Mutations in an antibody Fv designed against HicB from Chroococcales

Target, HicB (possibly a single domain of the protein): MMKYKGYEAKIEYDEEDRLFFGRVINIKDVIVFDGLSVDELEQAFHEVIDEYLSDCQTLNKTPEKPISQLSSLMSGE

Starting Fv: VH: QVQLVQSGAEVKKPGSSVKVSCKASGYTGRFYQIHWVRQAPGQGLEWMGIIFSYSGHAYYNQRFKGRVTITADESTSTAYMELSSLRSEDTAVYYCARNTVFGIALAYWGQGTLVTVSS VL: DIVMTQTPLSLSVTPGQPASISCRSSQSLLDDNGINLLHWYLQKPGQSPQLLIYKASDRASGVPDRFSGSGSGTDFTLKISRVEAEDVGVYYCMQTFKLPHTFGQGTKLEIK

Folding the sequences together gives this model.
């Protein structure tokens, strides 16, 4: 599981296409990325999160934050 | 806002290939997907494949058995779908479509390109 | 491939009356984030499809609130509380849970 700027991603290998596939978890926005290697996938993860945050700022949208067990208890959901 | 403008209608013979273009304007971030969907006359929608703009990798519906190639040219903001070994049953309107900035739903659609395959 | 089955395949409605369209998938569309990756499109005569509802229940921008989506897992419903003349066309559900993405067969809505 990859982590960046408080976001986490679940990684799966697509055997048919021989590619790694990533999905950001614990948020409602759908953020996905892919890569041919772990290094490419990690770079894609970092860049897609940076673009998401930038797009949120441009569109005046509050970025969704992933819910953690501790953060969920403190924020009240 | 995102606009998708497709190339014009084409008439093709069986056994040939067609390449449809889809030029995007508006939002130009690096992490978007272009889908290709076709609709034969009087029929429903059929998903053909997707290209991820960042990686340049495309994923295809296996029903086309390697006859479809999807590519993108970032310098012109244009995606392409090429369908080879054309048959009469490939006569359809071909659409490109794009997700919203925060989802994978096909929110923006091109105007469609009619491809007619006849002898 | 995930099979999407719509019912009914055609629907004739008196203006001002409600309409309901069902979509059933051959497997659950609920992802690990609790999101149903099921979407609804309307194709008006002679036009490209347009997004109505995404993630089962979220209305797309500009879509009137008389359209609503509900359901989870394998069973989903699109409702139109008061059908208007502009609602004529073919309605499709679509899943984006797995590749290949797949559409339902479509439901043609007509006005009586």
């Amino acid at each position: 599981m990859m982590k960046y700027k408080g976001y986490e991603a679940k990684i799966e290998y697509d055997e048919e296409d021989r590619l790694f596939f990533g999905r950001v978890i614990n948020i409602k926005d759908v953020i996905v990325f892919d890569g041919l290697s772990v290094d490419e996938l990690e770079q894609a993860f970092h860049e897609v999160i940076d673009e998401y945050l930038s797009d949120c700022q441009t569109l005046n949208k509050t970025p969704e934050k992933p819910i953690s067990q501790l953060s969920s208890l403190m924020s009240g959901e | 806002q995102v606009q998708l403008v497709q190339s014009g209608a084409e008439v093709k013979k069986p056994g040939s290939s067609v390449k449809v273009s889809c030029k995007a304007s508006g939002y130009t971030g690096r992490f978007y997907q272009i889908h290709w969907v076709r609709q034969a006359p009087g029929q429903g929608l059929e998903w053909m494949g997707i290209i991820f703009s960042y990686s340049g990798h495309a994923y295809y519906n296996q029903r086309f058995k390697g006859r479809v190639t999807i590519t993108a040219d970032e310098s012109t903001s244009t995606a392409y779908m090429e369908l080879s070994s054309l048959r009469s049953e490939d006569t359809a309107v071909y659409y490109c479509a794009r997700n919203t900035v925060f989802g994978i739903a096909l929110a923006y659609w091109g105007q469609g390109t009619l491809v007619t395959v006849s002898s | 491939d995930i099979v999407m089955t719509q019912t009914p395949l055609s629907l004739s409605v008196t203006p001002g009356q409600p309409a309901s369209i069902s979509c059933r998938s051959s497997q659950s569309l609920l992802d690990d984030n609790g999101i149903n990756l099921l979407h609804w499109y309307l194709q008006k005569p002679g036009q490209s499809p347009q997004l109505l509802i995404y993630k089962a229940s979220d209305r797309a921008s500009g879509v009137p609130d008389r359209f609503s989506g509900s359901g989870s897992g394998t069973d989903f419903t699109l409702k139109i509380s008061r059908v208007e003349a502009e609602d004529v066309g073919v309605y499709y559900c679509m899943q984006t849970f797995k590749l290949p993405h797949t559409f339902g067969q479509g439901t043609k809505l007509e006005i009586k």

The site on HicB combined a strand surface that included F21, R23 and V32 to D34, a loop running from I25 to I31, and a helical face bearing A44, E47, V48, E51, Y52 and D55. Antibody residues are marked HC (heavy chain) or LC (light chain) and numbered sequentially along each chain; unmarked residues belong to the target. All structures were computer models, and effects on binding were predicted from them rather than measured.

In the starting design, the first heavy-chain loop faced the acidic side chains of the helix, and the second covered the strands. In the third, HC F102 lay against Y52 and its neighbours and formed a backbone hydrogen bond with V30. The light chain made salt bridges with K10 and R23 and touched the target loop. Each trial was built on and compared with the current lead, initially the starting design.

Trial 1 introduced HC I104W, which was predicted to weaken binding. The isoleucine, in the third heavy-chain loop, had no consistent target contact, and the tryptophan could not be placed reliably. Its large ring may have been hard to accommodate, but the contacts gave no firm explanation. The starting design was kept.

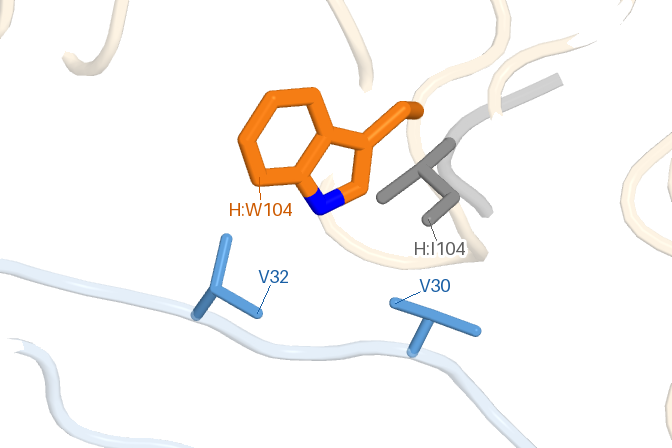
HC I104W is shown with target V30 and V32, with the old side chain in gray, the new one in orange and target residues in blue. Each close-up shows one of several predicted models, with close polar atoms joined by dashes; the text follows the consensus of the predictions, so the two can differ.

In trial 2, HC G103N increased predicted affinity and became the current lead. Glycine had only grazed V30, whereas asparagine formed a main-chain hydrogen bond with it. Because this bond did not use the side chain, the benefit may have come from restraining a flexible loop. Elsewhere, HC F31 gained contact with A44, while HC F102 lost contact with D55 and C56.

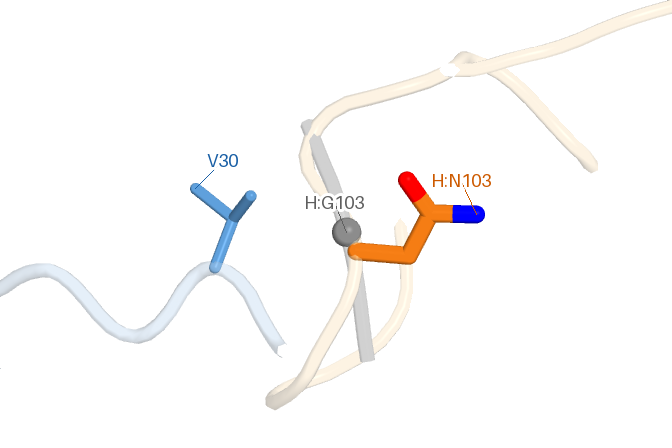
HC G103N is shown with target V30.

Trial 3 combined HC H57G + LC D31Y, and predicted affinity fell sharply. HC H57 had hydrogen-bonded to D34 and rested against L36; glycine kept neither interaction. LC Y31 lay against R23 and hydrogen-bonded to it, but a neutral tyrosine could not preserve the aspartate's salt bridge. The Fv also shifted, making some new contacts while HC F31 lost its packing against A44, E47 and V48. The cost could not be divided between the mutations, and both were dropped.

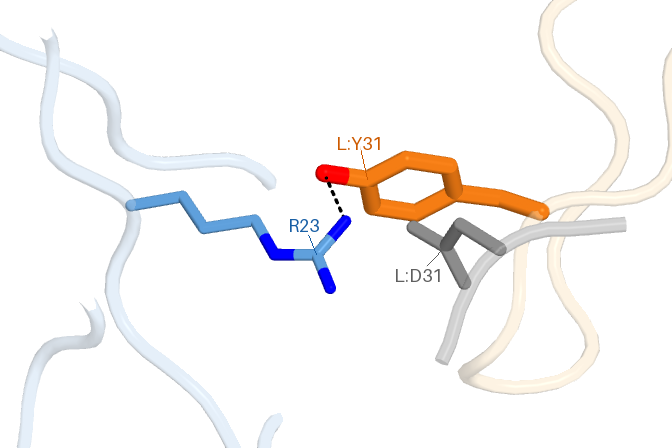
LC D31Y is shown with target R23.

HC V101I + HC N103S, in trial 4, was predicted to strengthen binding. Valine had reached only D55, but isoleucine, one carbon larger, also met V48, E51 and Y52. Serine preserved the backbone bond to V30, and LC L37 gained contact with that same target residue. Fuller coverage of the helix was a plausible cause, although neither mutation was tested alone. Both were carried forward.

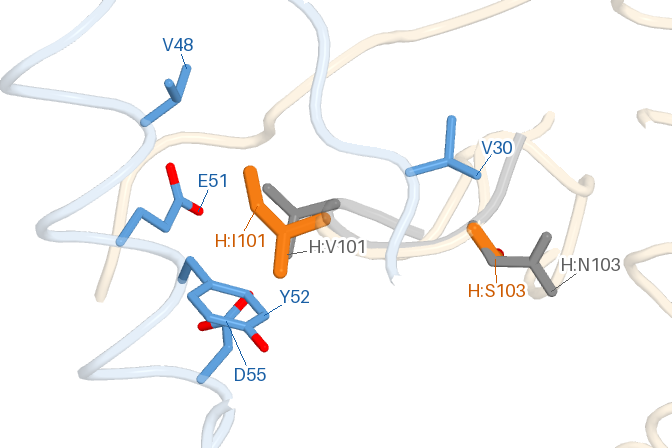
HC V101I + HC N103S is shown with target V30, V48, E51, Y52 and D55.

Trial 5, HC I104T, left predicted affinity essentially unchanged. Isoleucine contacted V30 in the current lead, and threonine contacted V32 instead. Both side chains are branched near the backbone, and one small nonpolar contact apparently substituted for another. The mutation was not adopted.

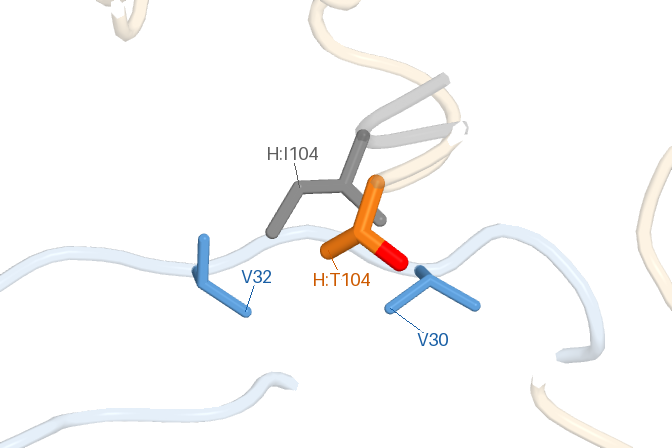
HC I104T is shown with target V30 and V32.

Trial 6 paired HC R30K + HC I104T, with little effect on predicted binding. Threonine again exchanged V30 for V32. In the first heavy-chain loop, lysine kept the positive charge but lost the arginine's salt bridge to E47 and only brushed E51. This suggested that the bridge contributed little, as is common for ion pairs that compete with water. The current lead stayed in place.

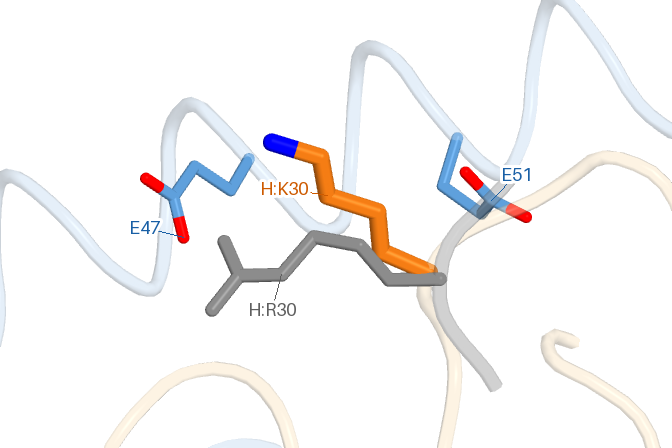
HC R30K is shown with target E47 and E51.

With HC Q33F in trial 7, predicted affinity decreased. Phenylalanine pressed against V32, which glutamine had scarcely reached, but V30 lost both its backbone bond to HC S103 and its contact with LC L37. The ring may have disturbed the neighbouring fit, outweighing its own packing and the relief of a like-charge approach between LC D32 and target E12. Glutamine was retained.

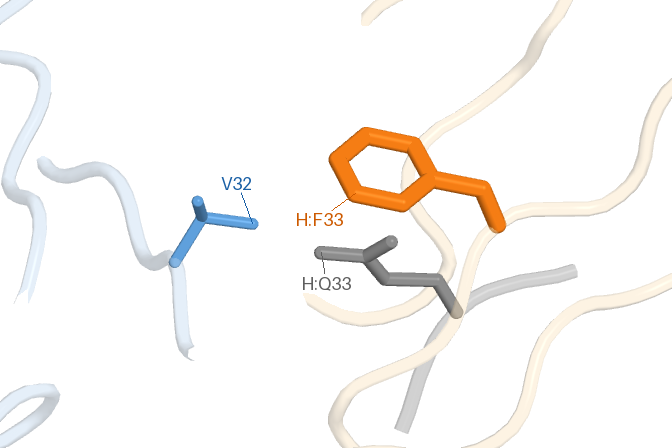
HC Q33F is shown with target V32.

Trial 8 tested HC S53M + HC I104T, which was predicted to strengthen binding and became the current lead. Threonine once more contacted V32 in place of V30, while neither serine nor methionine at HC 53, in the second loop, made a lasting target contact. Since HC I104T alone had been neutral on the same background, the gain appeared to require methionine, by itself or together with threonine. The contacts did not reveal why.

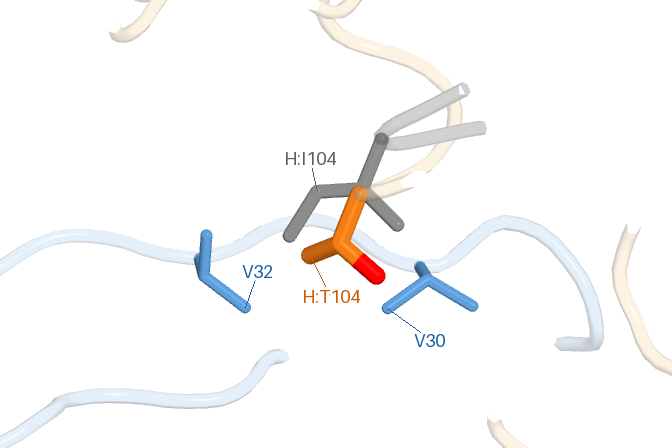
HC I104T is shown with target V30 and V32.

In trial 9, HC S103W lowered predicted affinity and was set aside. The backbone bond to V30 survived, but the indole added no contact, and HC Y27 lost its hydrogen bond to E51. Bulk at a position that bound through its main chain may have unsettled other parts of the interface.

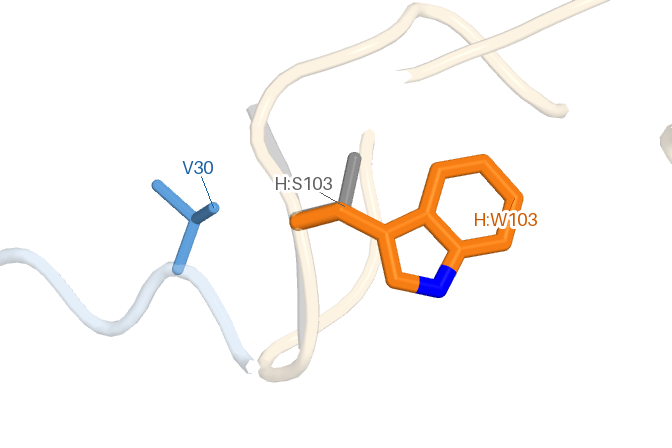
HC S103W is shown with target V30.

Trial 10, HC F52Q, was predicted to weaken binding. Phenylalanine had lain across F21, F33 and D34 on the strands. Glutamine stayed against D34 and hydrogen-bonded to it, but reached neither aromatic residue. The polar bond apparently did not repay the lost nonpolar contact, and phenylalanine was kept.

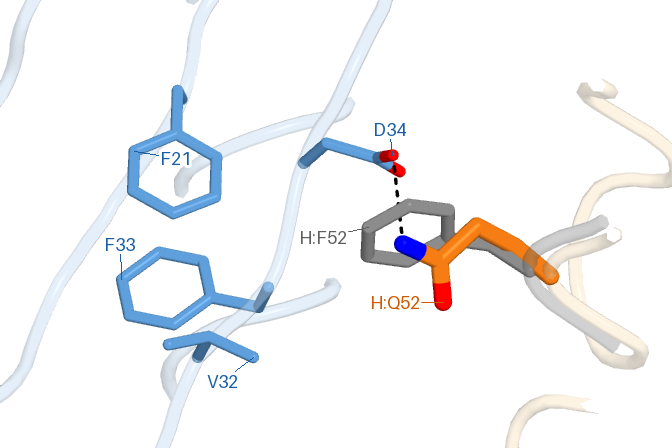
HC F52Q is shown with target F21, V32, F33 and D34.

HC Y27F + HC F31L, in trial 11, caused a large decrease in predicted affinity. HC Y27 had hydrogen-bonded to E51 and D55; without the hydroxyl, the ring held no stable contact. Leucine at HC 31 kept contact with E47 and V48 and the backbone bond to E51, but lost the phenylalanine's packing against F33, A44 and E51. Both polar and nonpolar losses probably mattered, in unknown proportions. Neither mutation was retained.

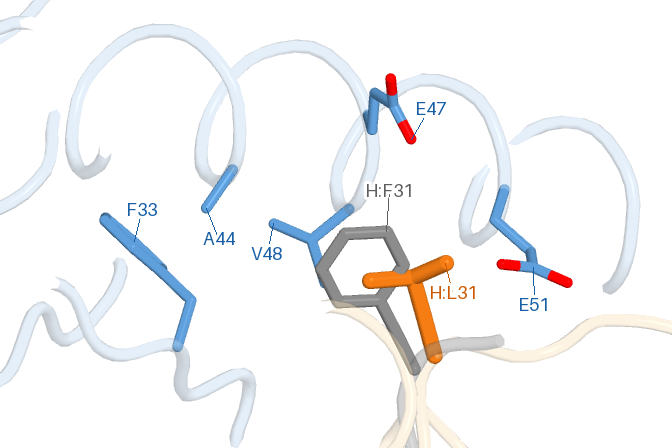
HC F31L is shown with target F33, A44, E47, V48 and E51.

Trial 12 introduced HC Q33L, and predicted binding weakened. Leucine, like glutamine, only skimmed V32, so the contacts did not account for the result. Together with trial 7, it suggested that this position suited polar glutamine better than a hydrophobic side chain. The current lead was unchanged.

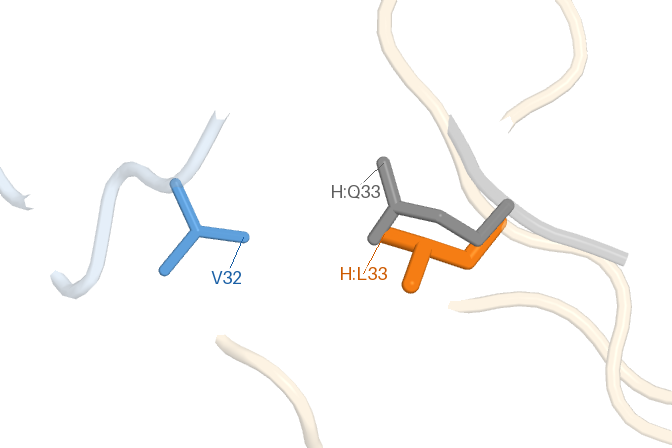
HC Q33L is shown with target V32.

In trial 13, HC S55N + HC S103L decreased predicted affinity and was discarded. Asparagine maintained the hydrogen bond to D34, and leucine the backbone bond to V30, leaving no lost contact to explain the outcome. Both mutations enlarged a serine without adding an interaction. A penalty for hydrophobic bulk at HC 103 would agree with trial 9, but was not isolated here.

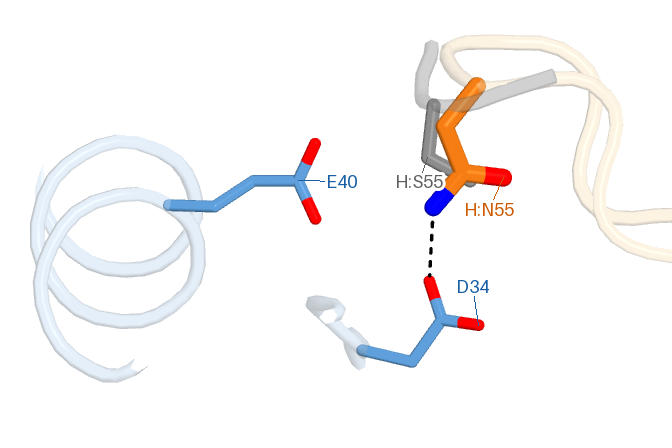
HC S55N is shown with target D34 and E40.

Trial 14 tested HC G29S, which was predicted to weaken binding. Serine formed a hydrogen bond to E51, which glycine had hardly touched, but E51 lost its bonds to HC Y27 and the backbone of HC F31. The new hydroxyl seemed to displace a more favorable arrangement around the carboxylate. Glycine was kept.

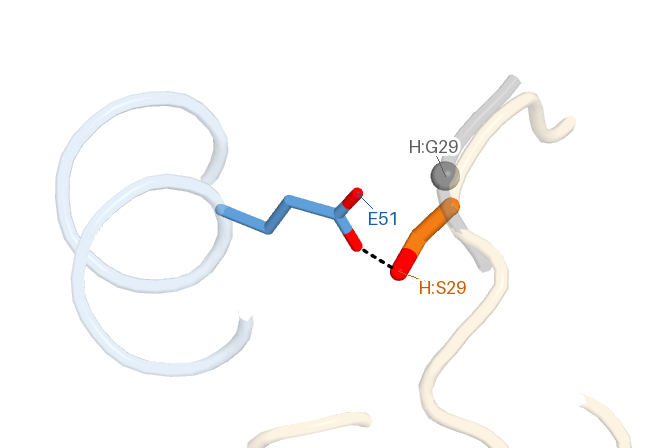
HC G29S is shown with target E51.

Trial 15 restored two starting residues with HC I101V + HC T104I, and predicted affinity decreased. Valine touched only D55, giving up V48, E51 and Y52. HC 104 switched from V32 back to V30, which lost its interactions with HC S103 and LC L37. The result was consistent with a benefit from isoleucine at HC 101, although both mutations may have contributed. Neither was carried forward.

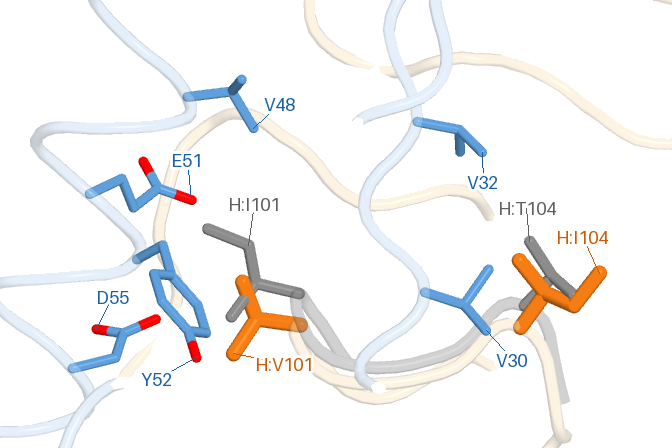
HC I101V + HC T104I is shown with target V30, V32, V48, E51, Y52 and D55.

HC H57K + HC I101A, in trial 16, was predicted to weaken binding greatly. Histidine had bonded to D34 and lain against G35 and L36, whereas lysine merely grazed L36, despite a charge complementary to D34. Alanine retained contact with Y52 and made a backbone hydrogen bond to D55, but covered much less of the helix. HC Y27 also lost D55, and HC F52 lost F33. A new salt bridge between LC K55 and D29 apparently could not compensate, and the pair was rejected.

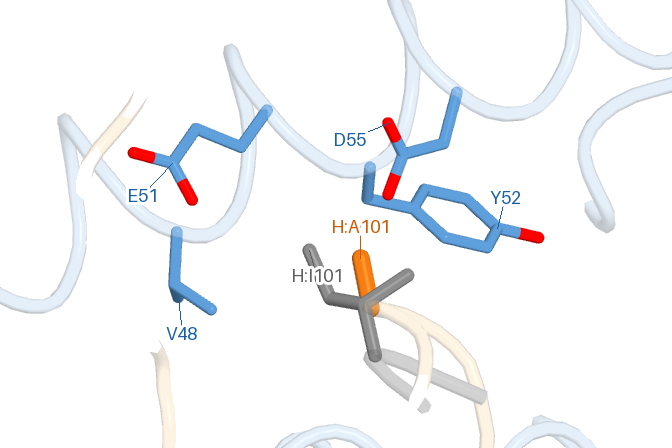
HC I101A is shown with target V48, E51, Y52 and D55.

The best design overall came from trial 8. It differed from the start by HC S53M + HC V101I + HC G103S + HC I104T and had much higher predicted affinity, with a confidently modelled interface.

Final Fv: VH: QVQLVQSGAEVKKPGSSVKVSCKASGYTGRFYQIHWVRQAPGQGLEWMGIIFMYSGHAYYNQRFKGRVTITADESTSTAYMELSSLRSEDTAVYYCARNTIFSTALAYWGQGTLVTVSS VL: DIVMTQTPLSLSVTPGQPASISCRSSQSLLDDNGINLLHWYLQKPGQSPQLLIYKASDRASGVPDRFSGSGSGTDFTLKISRVEAEDVGVYYCMQTFKLPHTFGQGTKLEIK

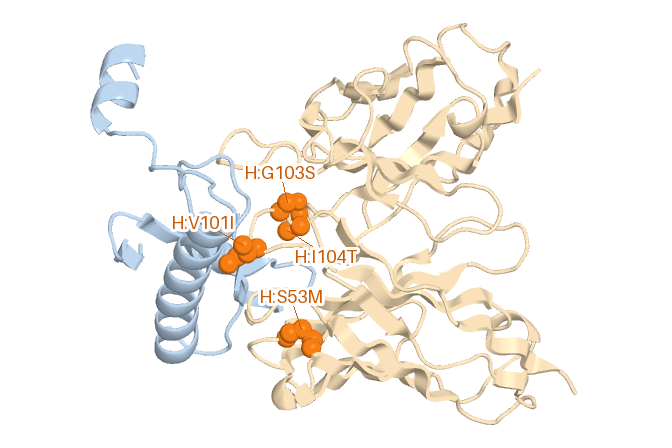
The whole final complex is shown with the target in pale blue, the Fv in pale orange and the side chains that differ from the start as orange spheres.

Against the HicB helix, the predictions favored broad nonpolar packing bordered by hydrogen bonds: isoleucine at HC 101 against V48 and Y52, phenylalanine at HC 31, and tyrosine at HC 27 to reach E51 and D55. On the strands, they favored an aromatic ring at HC 52 and histidine at HC 57 beside D34. Apart from HC 52, these preferences rested on paired mutations, as did that for aspartate at LC 31 opposite R23. HC F102 made extensive contacts but was never varied. Next to it, the models favored a small polar residue at HC 103 with its backbone bonded to V30. Methionine at HC 53 was favored alongside threonine at HC 104, without itself contacting the target.

The predictions argued against tryptophan at HC 103 or HC 104, hydrophobic replacements for HC Q33, serine in place of HC G29, and shortening the side chains that covered the helix. They generally favored preserving the interactions around V30, D34 and E51 over adding a contact at their expense.